# Shaping a minibinder for 3-dehydroquinate dehydratase

How can a small protein cover a greasy surface while also accommodating the polar groups around it? This site on bacterial 3-dehydroquinate dehydratase combines hydrophobic side chains, a strand with backbone groups available for hydrogen bonding, and a rim bearing both positive and negative charges. Nothing here is measured in a lab: structures and outcomes alike are computed predictions.

Target sequence: MKIFVINGPNLNLLGEREPEIYGNQTLPEIENIITEHAKKLNNVQIEFYQSNHEGEIIDALHSHRECDGIIINAGALTHSSTAISDALQSIDLPAIEVHLSNTNARSEEWRHHSYLSPVCWGVIMGFGHLSYTAALDLLYERLSR

Starting 63-residue binder: RRLRYELIFLGEEEVEFDEEEDEEFLREEFPSLFDDEDEDEEYDGVIVLPPEFLERLRRIRAR

A model of the two together, with the target as the first chain:
């Protein structure tokens, strides 16, 4: 089983910005936590990608169509990108939307709407790095049946 | 660790929160949520699931 974990704009700055909202862990530290969790599961391989550019995210989704599932944190593009939403729909892979913070609890109204959730199997947000590992649990349970 | 969460099933009515039964469901379906050793972390999150998971929740609640 191969899972593609993709992170959008500004997630390369995790651990450096707004730790009261996003926590103190860097993106490589979160990636390591996801990888270590996958070792507890049977035959799970993880590939990671991060980009600040909408087009690169779309191209990465297109080039990973052979994966079994997607975990996506599109950052602010979650709330603005119909193009990423269309890309997810077009590759037709099981996808889980994730966020470190609970975007419904943020003050900006534009954070309360997702263009990605209608094309995803589920959404897990507000659990810090656990949002990613729980998304992996969800995909593993449903795909290994 | 303290997990506060809202549980939503796509295409279904709102599900009443039951802290004891809903936690058992989360432990079975999302074991990694309970593996963290950090005692001071608190989370206030949302979990949105496909509708087939509602039957699994009801089975657990019926125990």
């Amino acid at each position: 089983m191969k899972i593609f974990v993709i992170n959008g704009p500004n997630l390369n700055l995790l651990g450096e910005r707004e730790p009261e909202i996003y926590g103190n862990q860097t993106l490589p530290e979160i990636e390591n936590i996801i990888t270590e969790h996958a070792k507890k599961l049977n035959n799970v391989q993880i590939e990671f990608y991060q980009s600040n550019h909408e087009g690169e995210i779309i191209d990465a989704l297109h080039s990973h169509r052979e994966c079994d599932g997607i975990i996506i944190n599109a950052g602010a593009l979650t709330h603005s990108s119909t193009a990423i939403s269309d890309a997810l729909q077009s590759i037709d892979l099981p996808a889980i939307e994730v966020h470190l913070s609970n975007t419904n609890a943020r003050s900006e109204e534009w954070r309360h709407h997702s263009y990605l959730s209608p094309v995803c199997w589920g959404v897990i947000m507000g659990f810090g790095h656990l949002s990613y590992t729980a998304a992996l649990d969800l995909l593993y349970e449903r795909l290994s049946r | 660790r303290r997990l506060r969460y809202e549980l939503i099933f796509l295409g279904e009515e709102e599900v009443e929160f039951d802290e004891e039964e809903d936690e058992e469901f989360l432990r079975e379906e999302f074991p990694s949520l309970f593996d963290d050793e950090d005692e001071d972390e608190e989370y206030d999150g949302v979990i949105v699931l496909p509708p087939e998971f509602l039957e699994r929740l009801r089975r657990i609640r019926a125990r």

Each trial edits the parent sequence, meaning the best design so far. Edited residues always belong to the binder.

## Trial 1: D35Y + V48F

D35, in binder helix 2, forms a salt bridge with target K40. V48, in strand 2, meets target V123 through both side-chain packing and a backbone hydrogen bond. Is D35Y + V48F predicted to be affinity-enhancing, affinity-reducing or affinity-neutral?

Result: Affinity-neutral in the prediction, so the parent sequence stays. Y35 trades the salt bridge for packing against target H37 and K40, while F48 keeps its V123 contacts and reaches target M125. The added packing brings no net gain.

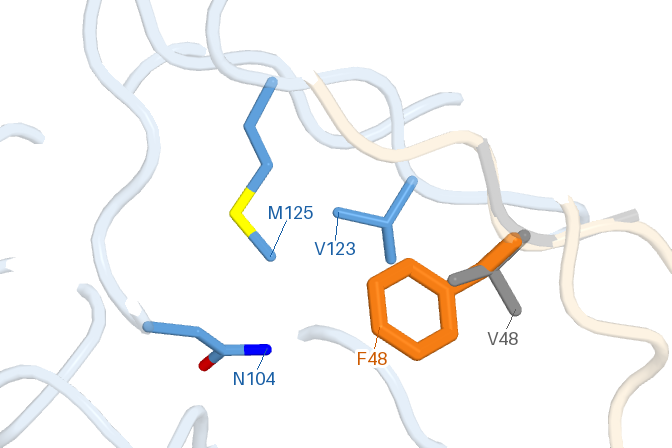
V48F beside target N104, V123 and M125, with the old side chain gray, the new one orange and target residues blue. These views use one predicted model apiece and draw its polar contacts as dashes; only those that persist from model to model count as bonds in the text.

## Trial 2: G45L

G45, in strand 2, just brushes target N102, M125, G126 and F127. Is the G45L variant expected to be a poorer binder than the parent sequence?

Result: Yes, it is predicted to be far poorer, and glycine stays. The variant cannot be placed reliably on the target. A likely explanation is that the strand runs too close to the surface to admit a leucine side chain.

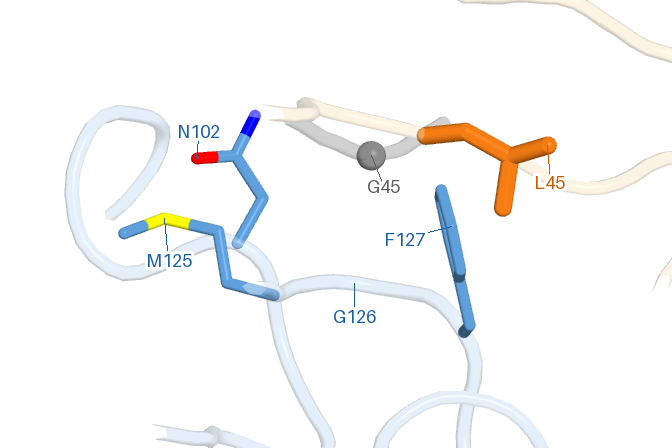
G45L with target N102, M125, G126 and F127.

## Trial 3: R56W

R56, in helix 3, forms a salt bridge with target E141 but also lies near the positive charge of target R145. What is your verdict on R56W: a help, a hindrance or neither for predicted binding?

Result: A predicted hindrance, and the edit is dropped. W56 rests against target R145, and binder F30 gains contact with target I124. The lost salt bridge probably outweighs both the new packing and any relief from repulsion.

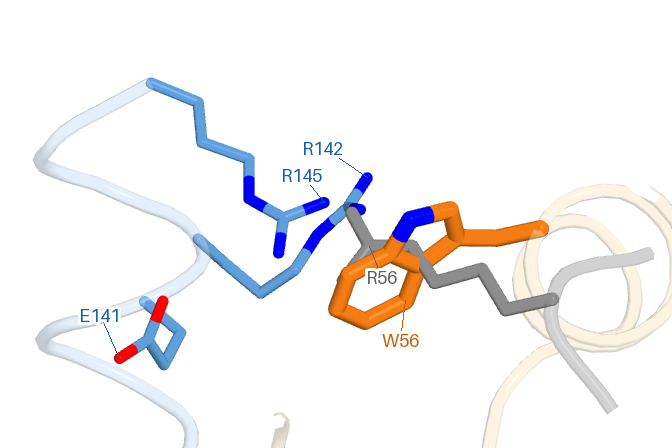
R56W with target E141, R142 and R145.

## Trial 4: E29F + E52P

E29, in helix 1, sits near the like charge of target E141. E52, in helix 3, forms a salt bridge with target R142. Does E29F + E52P enhance, reduce or preserve modelled affinity?

Result: Modelled affinity is about the same, and neither edit is kept. F29 packs against target E141, P52 makes no lasting contact, and binder F53 reaches target W121. Removing a repulsion may offset losing a salt bridge, or both may matter little.

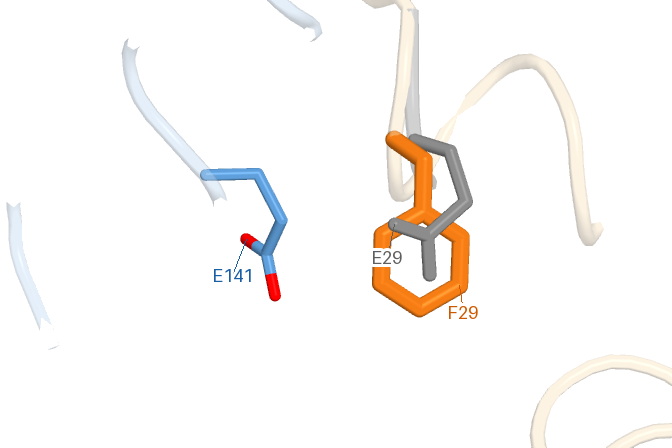
E29F beside target E141.

## Trial 5: D44N

D44, in strand 2, hydrogen-bonds through its backbone to target N102. Would you predict D44N to bind more poorly than the parent sequence?

Result: No, it is an equivalent binder in the prediction, so D44 stays. N44 makes the same bond, although binder R1 loses its packing against target L130. A bond made by the backbone plausibly has little need of the side chain's charge.

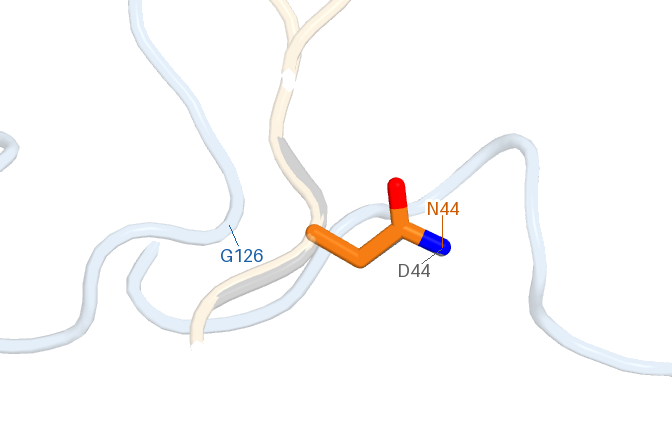
D44N near target G126.

## Trial 6: F30W + I47W

Loop residue F30 lies against target A134 and L138, and I47 in strand 2 against target I124 and F127. Is F30W + I47W a help, a hindrance or neither for modelled binding?

Result: A large hindrance in the model, with no dependable bound arrangement, and both edits are discarded. Tryptophan may overfill one or both hydrophobic spaces, but the trial cannot separate the two.

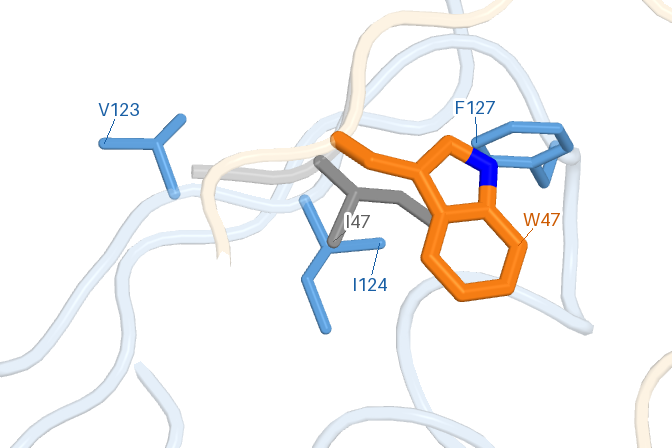
I47W with target V123, I124 and F127.

## Trial 7: L10R + F53Y

Loop residue L10 only grazes target W121, while F53 in helix 3 packs against target L138. How would you categorise the predicted effect of L10R + F53Y: affinity-enhancing, affinity-reducing or affinity-neutral?

Result: Affinity-enhancing, as predicted, and both edits enter the parent sequence. R10 hydrogen-bonds to the backbone of target S117 and C120. Y53 keeps the L138 contact and adds a hydrogen bond to target E141, while binder F30 gains packing against target I124. Adding polar bonds while preserving packing probably explains the gain, though neither edit can be credited alone.

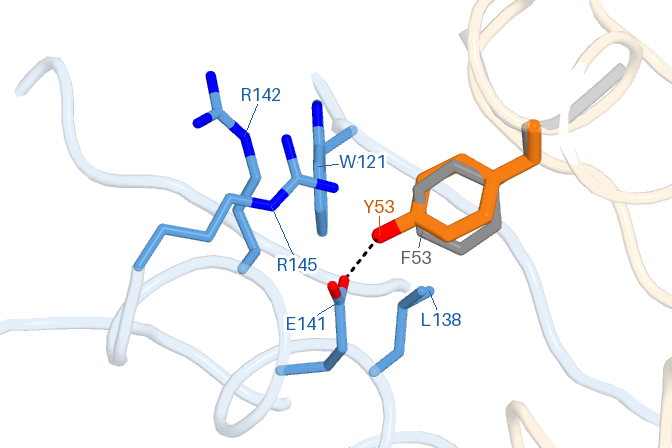
F53Y among target W121, L138, E141, R142 and R145.

## Trial 8: R1L + L49I

R1, in the N-terminal loop, rests on target L130, and L49 in strand 2 rests on target L138. Is R1L + L49I computed to be a poorer binder than the parent sequence?

Result: Yes, it is computed to be poorer and is set aside. Both new residues keep the same partners, but binder I47 loses contact with target I124. Isoleucine's branch near the backbone might shift the strand, though replacing R1 could also contribute.

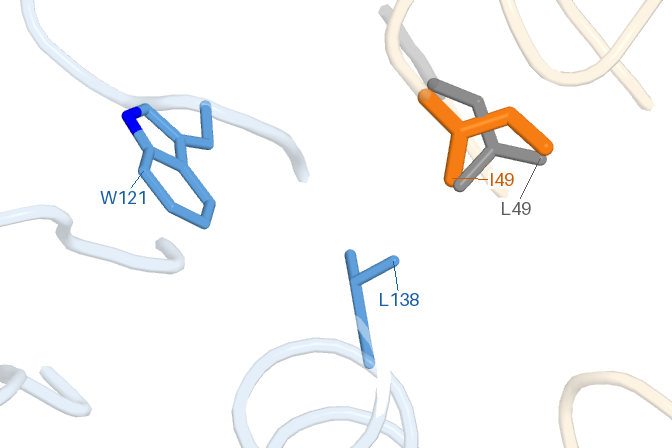
L49I with target W121 and L138.

## Trial 9: Y5F + V48M

Y5, in strand 1, packs against target F127. V48 touches target V123 and pairs with its backbone. Should Y5F + V48M help predicted binding, hinder it or do neither?

Result: Neither, really, in the prediction, and the parent sequence stands. F5 and M48 preserve those contacts, which may explain the tolerance. Elsewhere, binder R1, L3 and F30 lose packing against target L130, F127 and I124 respectively, at no evident net cost.

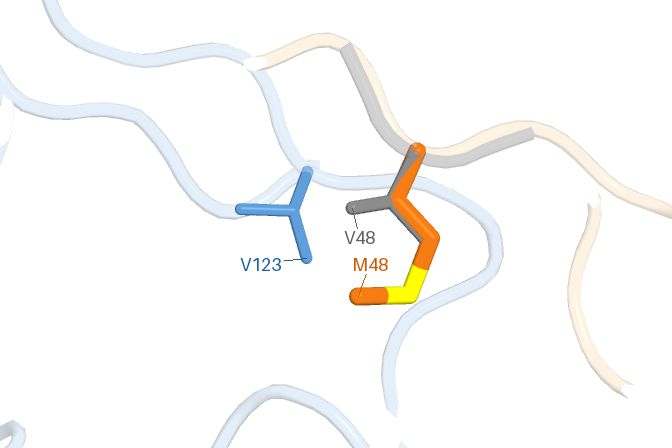
V48M beside target V123.

## Trial 10: R1Y

In the parent sequence, the terminal R1 lies against target L130. Is R1Y expected to be affinity-enhancing, affinity-reducing or affinity-neutral?

Result: Affinity-reducing in the model, so arginine stays. Y1 still packs against target L130, and the contacts do not explain the decline.

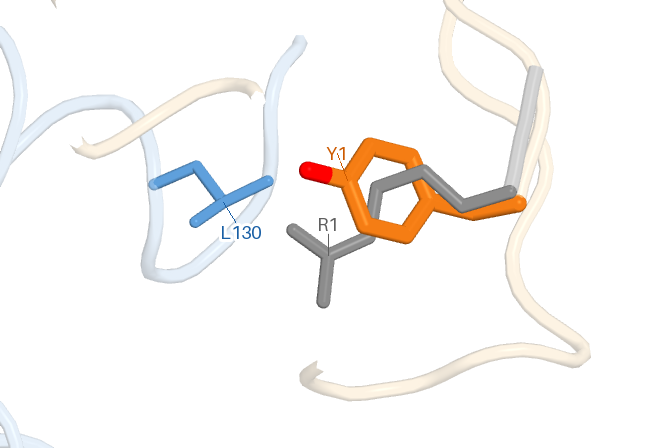
R1Y beside target L130.

## Trial 11: R1V + D35E

R1 packs against target L130, while D35 in helix 2 now makes only glancing contact with target K40. Does R1V + D35E give a poorer predicted binder than the parent sequence?

Result: No, predicted binding is equivalent, and the edits are not retained. V1 scarcely reaches target L130, while the longer E35 forms a salt bridge with target K40. A gain at one position may balance a loss at the other.

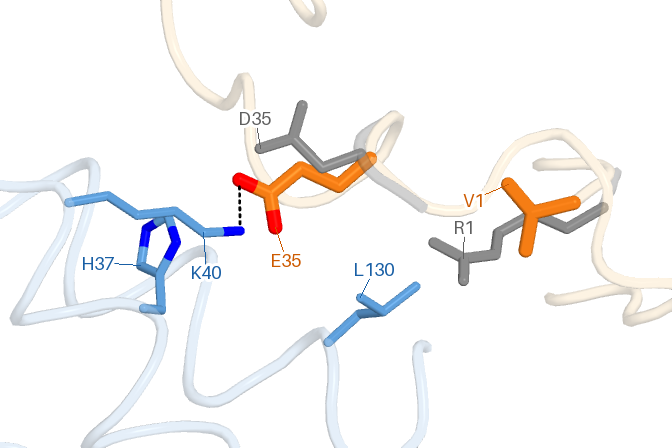
R1V + D35E with target H37, K40 and L130.

## Trial 12: R1M + R56Y

R1 contacts target L130, and R56 pairs with the negative charge of target E141, close to target R145. What is your verdict on R1M + R56Y for computed binding: help, hindrance or neither?

Result: A large computed hindrance, and the pair is rejected. M1 only skims target L130, Y56 has no stable target contact, and binder Y53 loses its hydrogen bond to target E141. Losing both polar links to E141 is a plausible cause, although R1M may share responsibility.

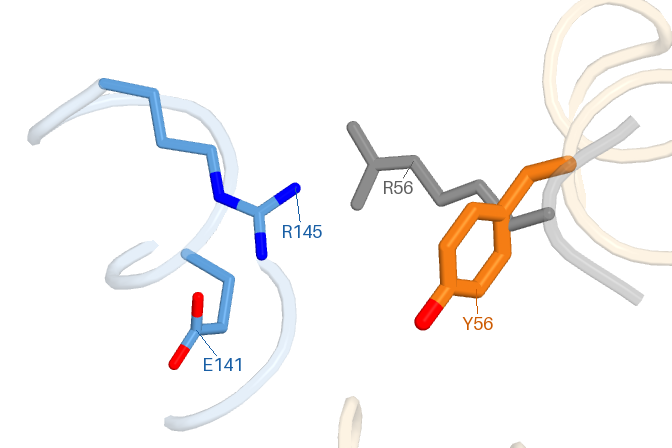
R56Y with target E141 and R145.

## Trial 13: E29L + D44G

E29 remains near negatively charged target E141, and the backbone of D44 bonds to target N102. Does E29L + D44G raise, lower or preserve predicted affinity?

Result: Predicted affinity is roughly preserved, so the parent sequence is unchanged. L29 packs against target E141, and G44 lightly touches target N102, M125 and G126. Binder Y53 gains packing against E141 and a hydrogen bond to target R145, whose charge is no longer close to binder R56. As in trial 4, removing the acid at position 29 alongside another edit yields no net benefit, suggesting that its repulsion is minor.

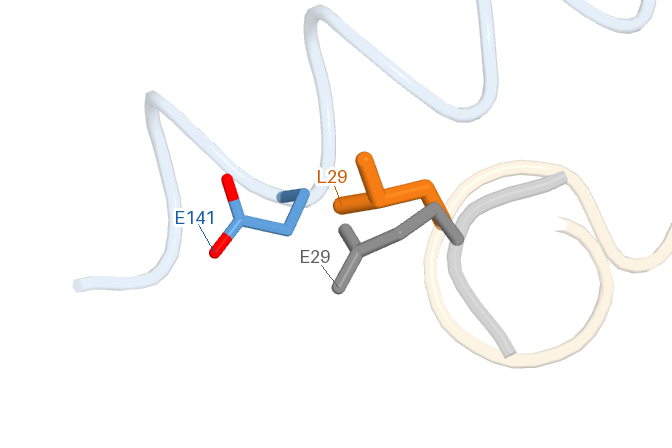
E29L beside target E141.

## Trial 14: I47Y + E52Q

I47 sits against target I124 and F127, while E52 now forms salt bridges with target R142 and R145. Is I47Y + E52Q modelled as a poorer binder than the parent sequence?

Result: Yes, it is modelled as far poorer, with no trustworthy placement on the target, and is dropped. Trial 4 tolerates the loss of E52, whereas both variants with a large aromatic at position 47 fare very badly. Crowding there is the likelier cause, though neither trial isolates it.

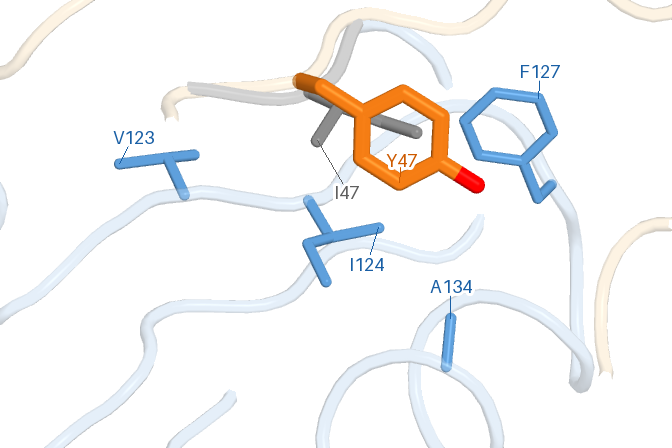
I47Y with target V123, I124, F127 and A134.

## Trial 15: R56F

R56 links helix 3 to target E141 by a salt bridge, with target R145 nearby. Is R56F a help, a hindrance or neither for predicted binding?

Result: A hindrance in the prediction, so R56 stays. F56 hardly meets target R145, and binder Y53 loses its hydrogen bond to target E141. All three aromatic replacements tried here remove the salt bridge and appear in worse designs, suggesting that this position needs charge more than a ring.

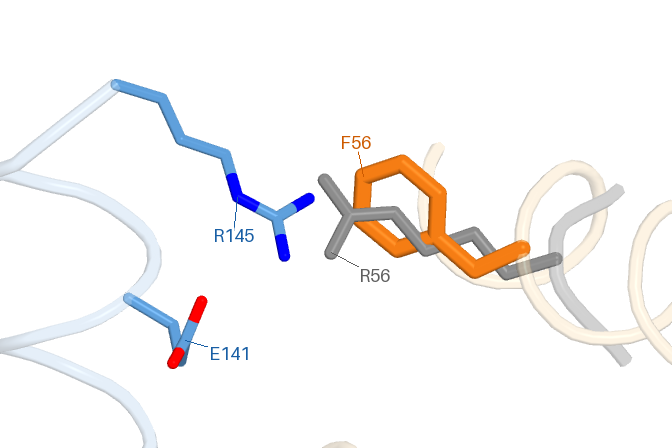
R56F with target E141 and R145.

## Trial 16: Y5I

Y5 projects from strand 1 and sets its ring against target F127. How would you categorise Y5I in the model: affinity-enhancing, affinity-reducing or affinity-neutral?

Result: Affinity-enhancing in the model, and Y5I joins the parent sequence. I5 still packs against target F127. Binder F30 and L33 lose packing against target I124 and F127 respectively, and D44 loses its bond to target N102, so the contacts alone do not explain the gain. Since the variant containing Y5F is neutral, a smaller, branched side chain may fit better than a ring.

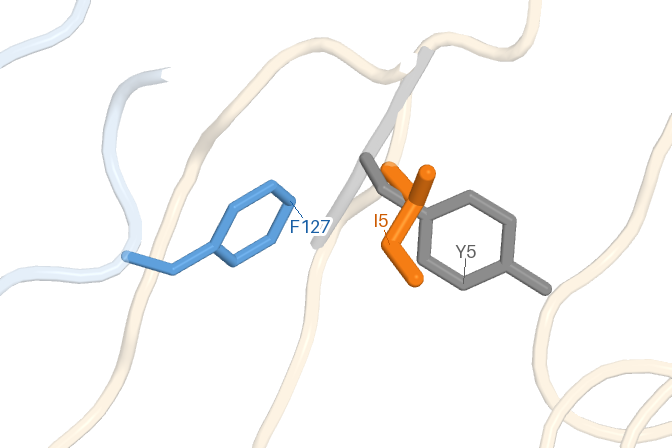
Y5I beside target F127.

## Trial 17: R2M + Y43F

Loop residue R2 has no persistent target contact, while Y43 in strand 2 packs against target F127 and L130. Is R2M + Y43F expected to bind more poorly than the parent sequence?

Result: Yes, it is a poorer predicted binder, and neither edit is kept. M2 also lacks a steady contact, and F43 keeps both partners. The F30, L33 and D44 contacts lost in trial 16 return, leaving the decline unexplained by the contacts.

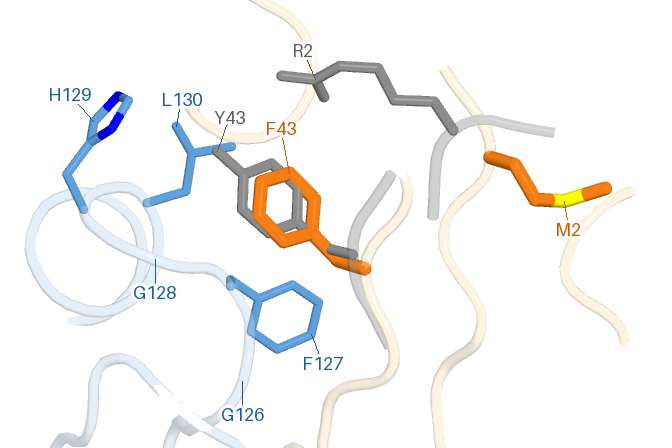
R2M + Y43F with target G126, F127, G128, H129 and L130.

## What this target wants from a binder

The best design comes from trial 16 and carries Y5I + L10R + F53Y. It is predicted to bind far better than the starting design, and its interface is modelled with confidence.

Final sequence: RRLRIELIFRGEEEVEFDEEEDEEFLREEFPSLFDDEDEDEEYDGVIVLPPEYLERLRRIRAR

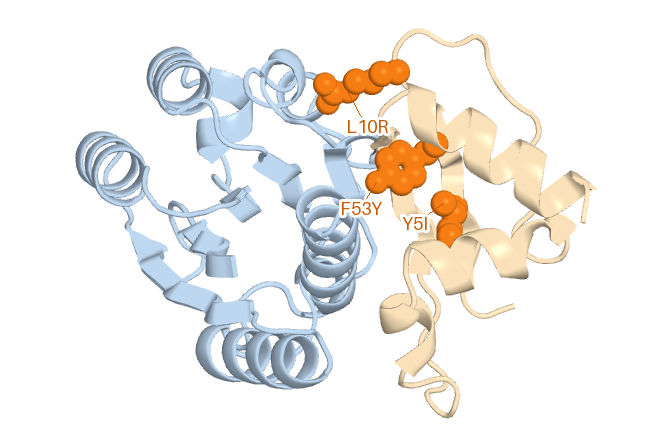
The whole final complex, with the target pale blue, the binder pale orange and side chains that differ from the start as orange spheres.

The predictions favor a binder strand whose positions 46 and 48 pair with the backbone of target M125 and V123. Around it, binder L3, I5, Y43 and I47 cover target F127, while F30, L33 and L49 cover the helical face bearing target L130, A134 and L138. Isoleucine is preferred to tyrosine at position 5. Binder S32, never varied, hydrogen-bonds to target T133 and D137.

At the rim, the predictions favor polar partners: arginine at 56 for target E141, and the combination of arginine at 10, for the backbone of target S117 and C120, with tyrosine at 53, for target E141 and R145. Binder positions 29, 35, 44 and 48 appear more tolerant.

The predictions argue most strongly against leucine in place of G45 and, on evidence from paired edits, large aromatics at 47. They also discourage aromatics at 56 and tyrosine at 1. Overall, they favor a close hydrophobic fit without added bulk, edged by hydrogen bonds and complementary charge.